# Nanobody substitutions against an LprI domain protein

The target is Lysozyme inhibitor LprI N-terminal domain-containing protein, from Bacteria candidate phyla.

Target sequence: MGWWALPLVLVGFWGITQLDLDCAHKSRSRAQLDRILLAEIETAEDFAQAALGEALGGCLKGADPERCRTETRQRFGTAWTKQKAQIEEKYRRILEEFEVRCRASLT

Starting nanobody, numbered sequentially along the chain: QVQLQESGGGLVQPGGSLRLSCAASGSTISSYFTGWYRQAPGKQRELVAAINSSGRTIYADSVKGRFTISRDNAKNTVYLQMNSLKPEDTAVYYCTAIDFRYGDDYWGQGTQVTVSS

In silico complex, binder last:
Amino acid sequence: MGWWALPLVLVGFWGITQLDLDCAHKSRSRAQLDRILLAEIETAEDFAQAALGEALGGCLKGADPERCRTETRQRFGTAWTKQKAQIEEKYRRILEEFEVRCRASLT
Amino acid sequence: QVQLQESGGGLVQPGGSLRLSCAASGSTISSYFTGWYRQAPGKQRELVAAINSSGRTIYADSVKGRFTISRDNAKNTVYLQMNSLKPEDTAVYYCTAIDFRYGDDYWGQGTQVTVSS
């Protein structure tokens, strides 16, 4: 089971580790998180779509190429939906931790 | 329904250049993940280059710095400028338009690129 079952999207994580989240500027910090989330999603989607194209090219050798293409599109679409949700959940947790920290600092 | 037509392939010496075109009809391709895959005899089809709806590009490592993908939305056309061509680039090049949102994939019939001295 190849690389298309585990998309190579970890490159975006370096941006997360360099976030400068500032409780004095909560709105700006949230906007920065939103931009980084959208960039990670777009990058991951691009690699997932590229991998789908390679997998679809492999369907030409099957006994039923049209069924292969349909099932391949469905499998990659399901995997992408799961991956996107995992990325969104990662950012939701980061935002939650930031807001908890900011509430604690008000005391 | 989208139809894709490749052109610009041919025979070229190592170090030469070619420009592939992929003209789309039937629908606008600017909202698709569009690009080029290639297949050499006995090998699997592999990504060469792609451009997404936002204009972001991806390249296979083997072609980075030598190939450039671009899109002309007014002409509904995607281009692949291939410079510093090597014998290893010899393949049939296929244009595609793919989109998870629609569950669709469209492919051209392919254009042969042969790099030989």

All structures and binding changes here are computed predictions, not laboratory measurements.

## Step 1: F100R

Problem: What happens when F100 in the nanobody's CDR3 loop becomes arginine?

Solution: Computed binding goes up, and this becomes the reference, the design that later substitutions build on. F100 packed against target A48, Q49, L52, F76 and W80, with a backbone hydrogen bond to Q49. Arginine instead forms a salt bridge with target E45. Binder I98 loses target L52, while binder Y102 gains L52 and R73, so the benefit may come partly from the loop rearranging.

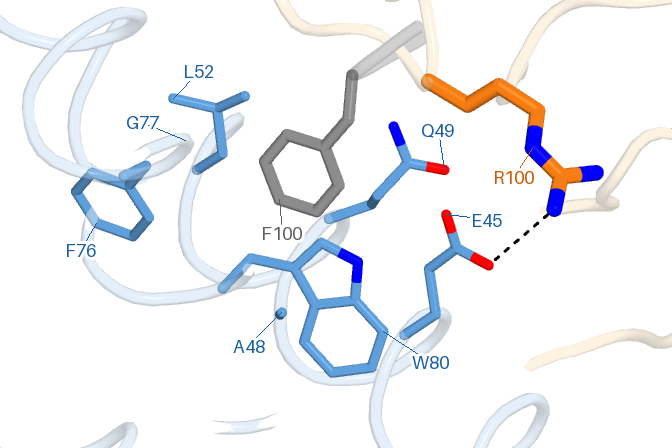
F100R, with the old side chain gray, the new one orange, and target residues including E45, L52 and W80 blue. The close-ups each come from a single predicted structure, whose polar contacts are dashed; the discussion ignores those that don't recur across predictions.

## Step 2: R56Q and G103D

Problem: How do glutamine at CDR2 position 56 and aspartate at CDR3 position 103 fare together?

Solution: Computed binding goes down sharply, leaving no reliable bound arrangement. Binder R56 formed salt bridges with target E42 and D46, which neutral glutamine cannot do. G103 made a backbone hydrogen bond to target R73. Either substitution could be responsible.

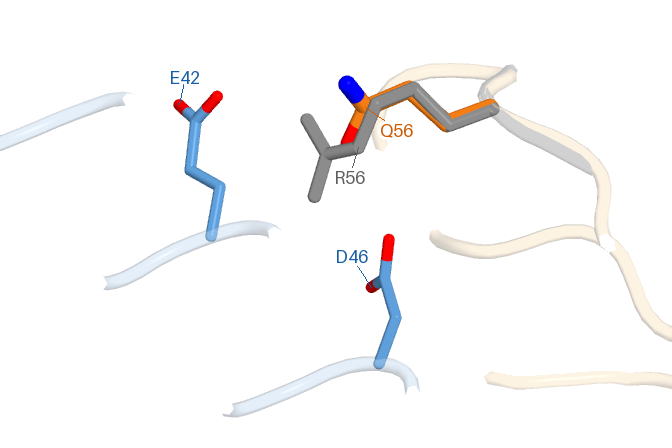
R56Q, overlaid on the reference pose, with target E42 and D46.

## Step 3: Y102Q

Problem: Can glutamine stand in for the CDR3 tyrosine?

Solution: Computed binding goes down. Y102 lay against target L52, R73, F76, G77 and W80, whereas glutamine holds no lasting contact. This largely hydrophobic patch probably suits a broad ring better than a polar amide.

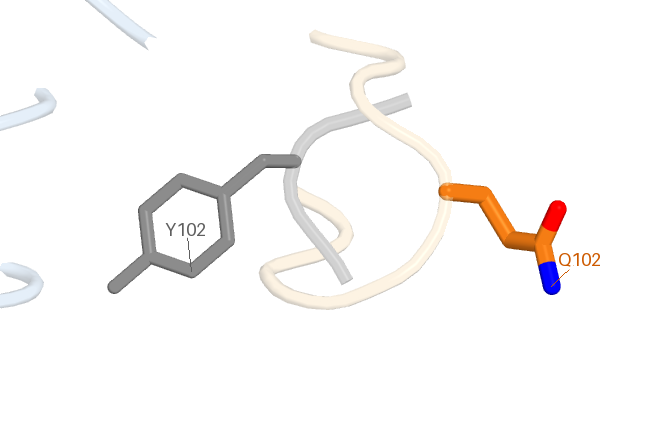
Y102Q, with the old binder overlaid on the new pose.

## Step 4: R56N

Problem: What does asparagine alone do at binder position 56?

Solution: It sends computed binding far down. Asparagine and binder S54 both hydrogen-bond to target E42, but the salt bridges to E42 and D46 disappear. Neutral hydrogen bonds seem a poor replacement for a long, positive side chain beside these acids.

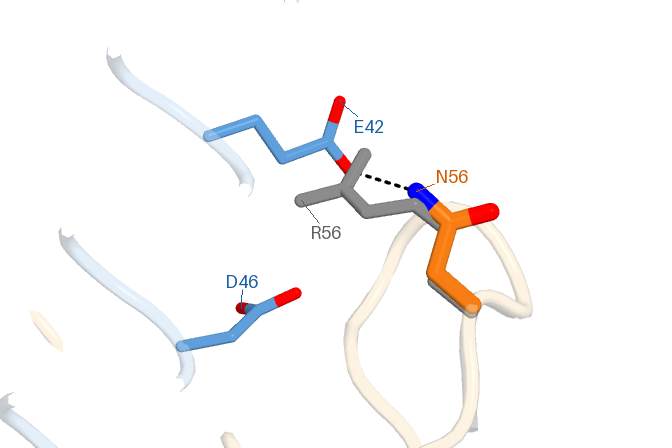
R56N with target E42 and D46.

## Step 5: Y102E

Problem: With target R73 nearby, how does glutamate fare at binder position 102?

Solution: Computed binding goes down. Glutamate forms no steady contact, even with R73, and binder D105 loses its backbone hydrogen bond to target R69. A negative charge apparently cannot make up for the ring's packing.

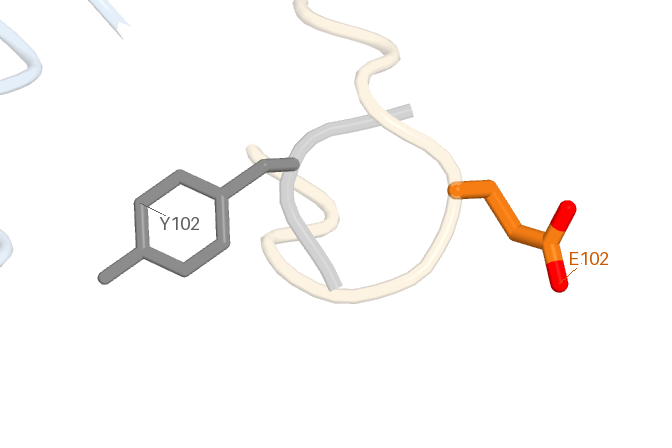
Y102E, with the old binder overlaid on the new pose.

## Step 6: G103S

Problem: What follows from giving CDR3 position 103 a small side chain?

Solution: Computed binding is essentially unchanged, and the reference keeps glycine. Serine preserves the hydrogen bond to target R73, which uses the binder's backbone and needs no particular side chain.

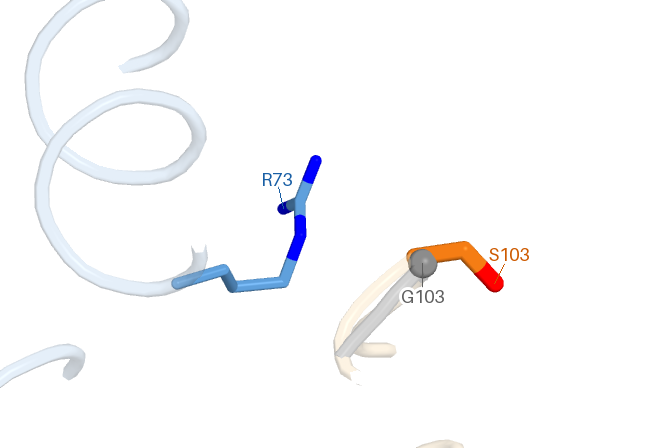
G103S with target R73.

## Step 7: F33N

Problem: How does asparagine compare with F33 in CDR1?

Solution: Computed binding goes down steeply, and the nanobody has no dependable placement. F33 rested on target D46, Q49 and A50, along a helix face. A small, polar amide probably cannot cover that surface.

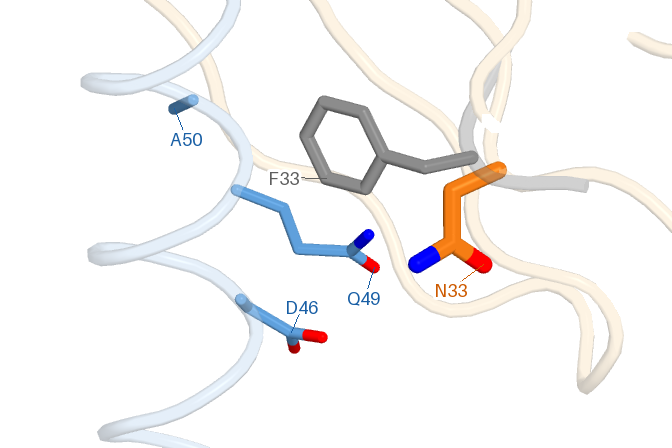
F33N, overlaid on the reference pose, with target D46, Q49 and A50.

## Step 8: I98L

Problem: What is the effect of exchanging isoleucine for its isomer at CDR3 position 98?

Solution: Computed binding goes up, and L98 joins R100 in the reference. Isoleucine only grazed target Q49, L52, G53 and L56, while leucine packs against Q49 and L52. Branching farther from the backbone may let it reach the helix more easily.

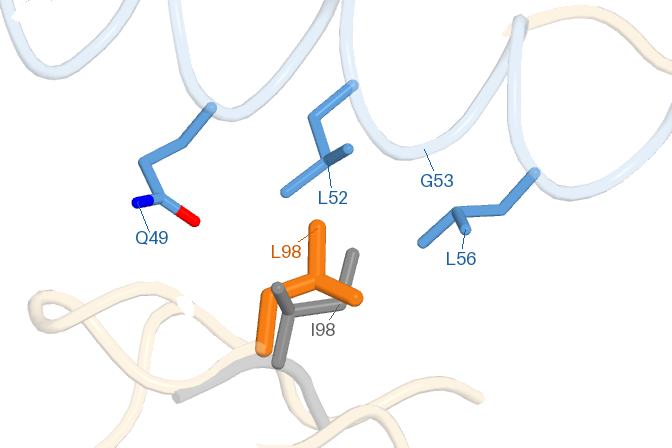
I98L with target Q49, L52, G53 and L56.

## Step 9: G103L

Problem: How does leucine fare at binder position 103?

Solution: Down goes computed binding. The backbone bond to target R73 survives, but binder L98 loses its packing on target L52, as does binder N52 on target D46. Since serine was tolerated, leucine's bulk may be shifting the fit.

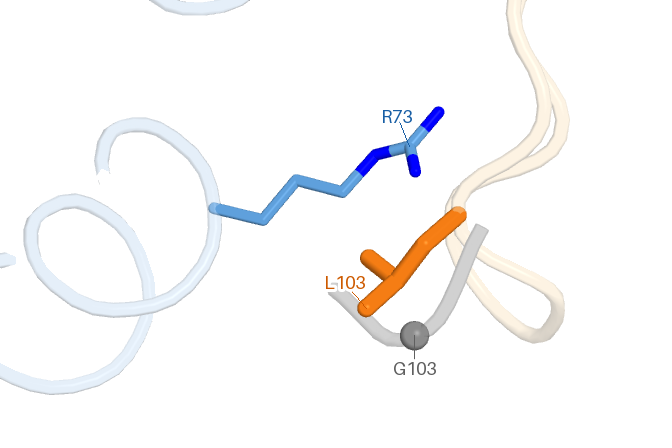
G103L with target R73.

## Step 10: Y102L

Problem: Can a hydrophobic side chain without a ring replace binder Y102?

Solution: Computed binding goes down a long way. Leucine finds no steady hold on the tyrosine's patch, and packing is also lost between binder L98 and target L52 and between binder D105 and target R73. Hydrophobicity alone appears insufficient.

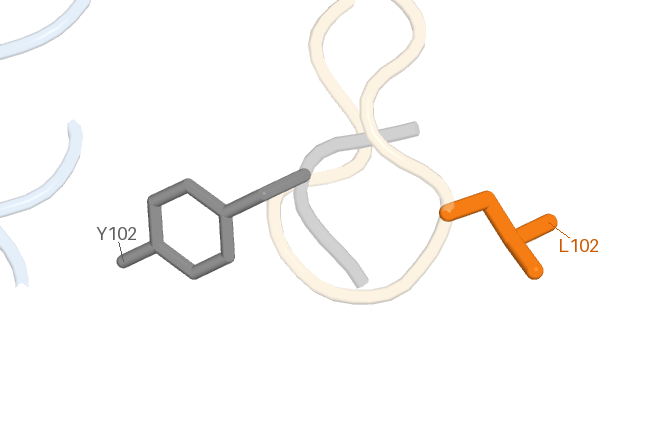
Y102L, with the old binder overlaid on the new pose.

## Step 11: S54R and G103L

Problem: What happens when arginine at CDR2 position 54 accompanies leucine at 103?

Solution: The pair takes computed binding down. Binder S54 had no steady contact, and arginine adds a salt bridge to target E42. However, L103 loses the backbone bond to target R73, and binder L98 slips off target Q49 and L52. G103L was unfavorable alone, so the value of S54R remains unknown.

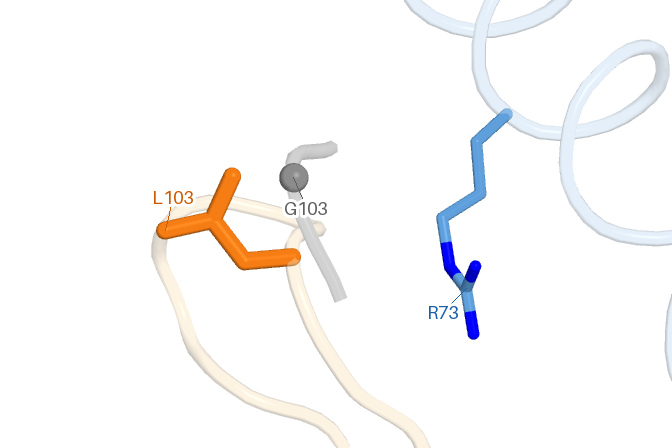
G103L with target R73.

## Step 12: D105I

Problem: What does isoleucine do in place of CDR3's D105?

Solution: Computed binding goes far down, with no trustworthy pose. D105 formed salt bridges with target R69 and R73, made a backbone bond to R69, and packed against target L56. Isoleucine could suit L56 but cannot pair with the arginines, the likely cause.

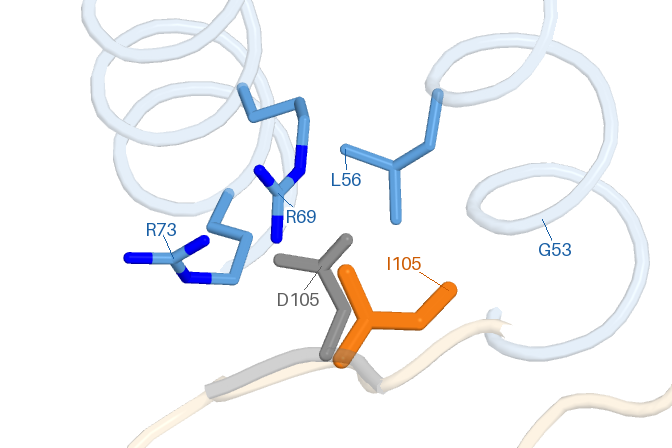
D105I, overlaid on the reference pose, with target L56, R69 and R73.

## Step 13: I58L and D104P

Problem: How do leucine at CDR2 position 58 and proline at CDR3 position 104 fare together?

Solution: Computed binding goes up, and both enter the reference. I58 packed on target D46, and leucine reaches target F47 as well. Position 104 only brushes target R73 before and after, though proline may stiffen the loop. Binder N52 and S54 gain hydrogen bonds to target E42, and framework Y37 packs on target A50, while binder L98 loses target L52. Neither substitution can be credited alone.

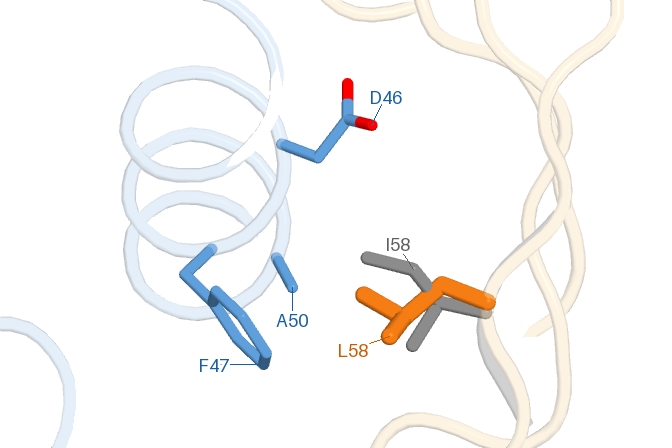
I58L with target D46, F47 and A50.

## Step 14: Y102L

Problem: With L58 and P104 in place, what does leucine do at binder position 102?

Solution: Computed binding again goes down sharply. In this reference, tyrosine hydrogen-bonds to target Q49 as well as covering its patch. Leucine merely skims target L52, R73 and G77, and binder N52 and S54 lose their bonds to target E42. The ring's size and shape probably matter in both backgrounds.

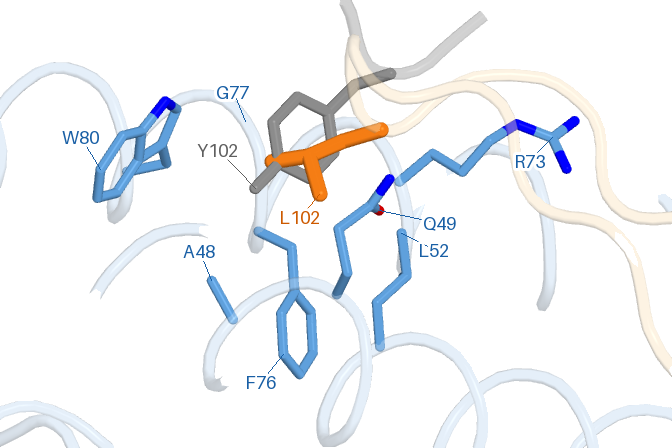
Y102L with target Q49, L52, R73, F76 and W80.

## Step 15: D105I

Problem: How does isoleucine at binder position 105 fare next to P104?

Solution: Computed binding goes down heavily, again without a credible pose. D105 still paired with target R69 and R73 in the reference, so its charge appears just as necessary here.

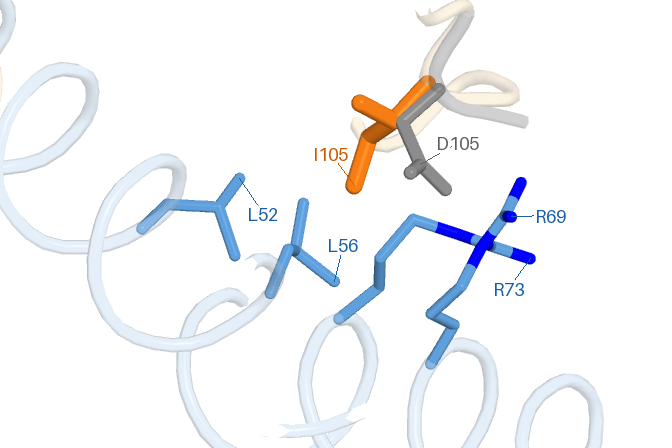
D105I, overlaid on the reference pose, with target L56, R69 and R73.

## Step 16: F33P

Problem: What follows when proline replaces F33 in CDR1?

Solution: The substitution drives computed binding far down, and the complex has no reliable arrangement. Proline's compact ring probably cannot span target D46, Q49 and A50 as phenylalanine did, and it may also distort the backbone.

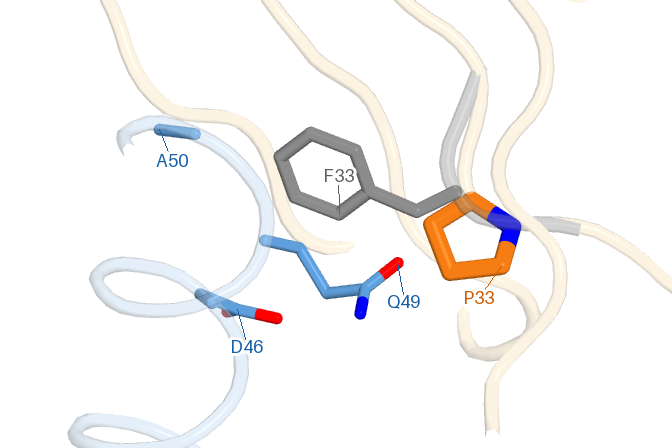
F33P, overlaid on the reference pose, with target D46, Q49 and A50.

## Step 17: F33L

Problem: How does leucine perform at binder position 33?

Solution: Computed binding goes down greatly, and no convincing pose emerges. Leucine keeps the hydrophobic character but lacks the flat ring that lay on target D46, Q49 and A50. Together with asparagine and proline, this suggests a need for a broad aromatic surface.

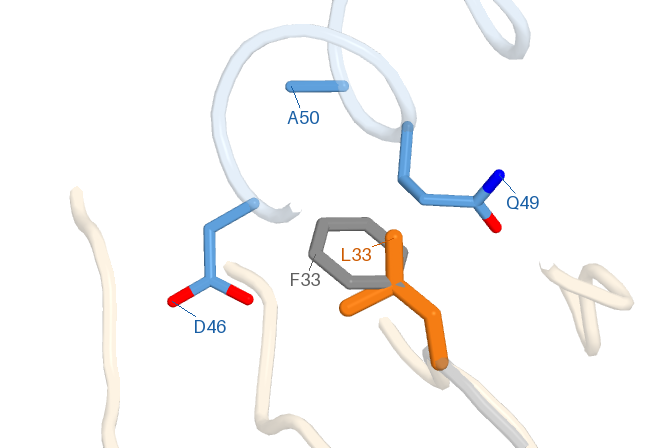
F33L, overlaid on the reference pose, with target D46, Q49 and A50.

## The resulting design

The best design carries I58L, I98L, F100R and D104P. Its computed binding is far above that of the start, and its interface is confidently predicted.

Final sequence: QVQLQESGGGLVQPGGSLRLSCAASGSTISSYFTGWYRQAPGKQRELVAAINSSGRTLYADSVKGRFTISRDNAKNTVYLQMNSLKPEDTAVYYCTALDRRYGPDYWGQGTQVTVSS

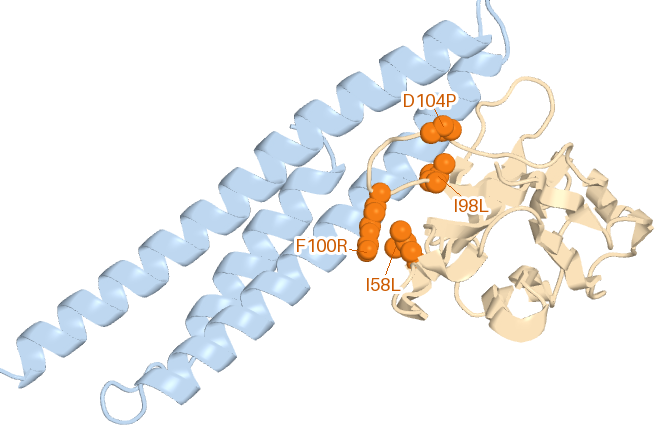
The whole final complex, with the target pale blue, the binder pale orange, and the changed side chains as orange spheres.

## What the target wants

The predictions favor opposite charges at two sites on this helical surface: binder R56 beside target E42, and binder D105 between target R69 and R73. They also favor two aromatic rings: binder F33 on target D46, Q49 and A50, and binder Y102 on target L52, R73, F76, G77 and W80.

Around these, leucine is favored at binder position 98, against target Q49. L58, against target D46 and F47, is favored in combination with P104. Arginine is preferred to phenylalanine at 100, although it has no steady contact in the final model. Framework Y37, R45, L47 and W107 contact the target from A50 to G57 but were never varied.

The predictions argue against neutralizing binder R56 or D105, replacing F33 or Y102 with non-aromatic residues, and adding bulk at 103, where glycine or serine serves.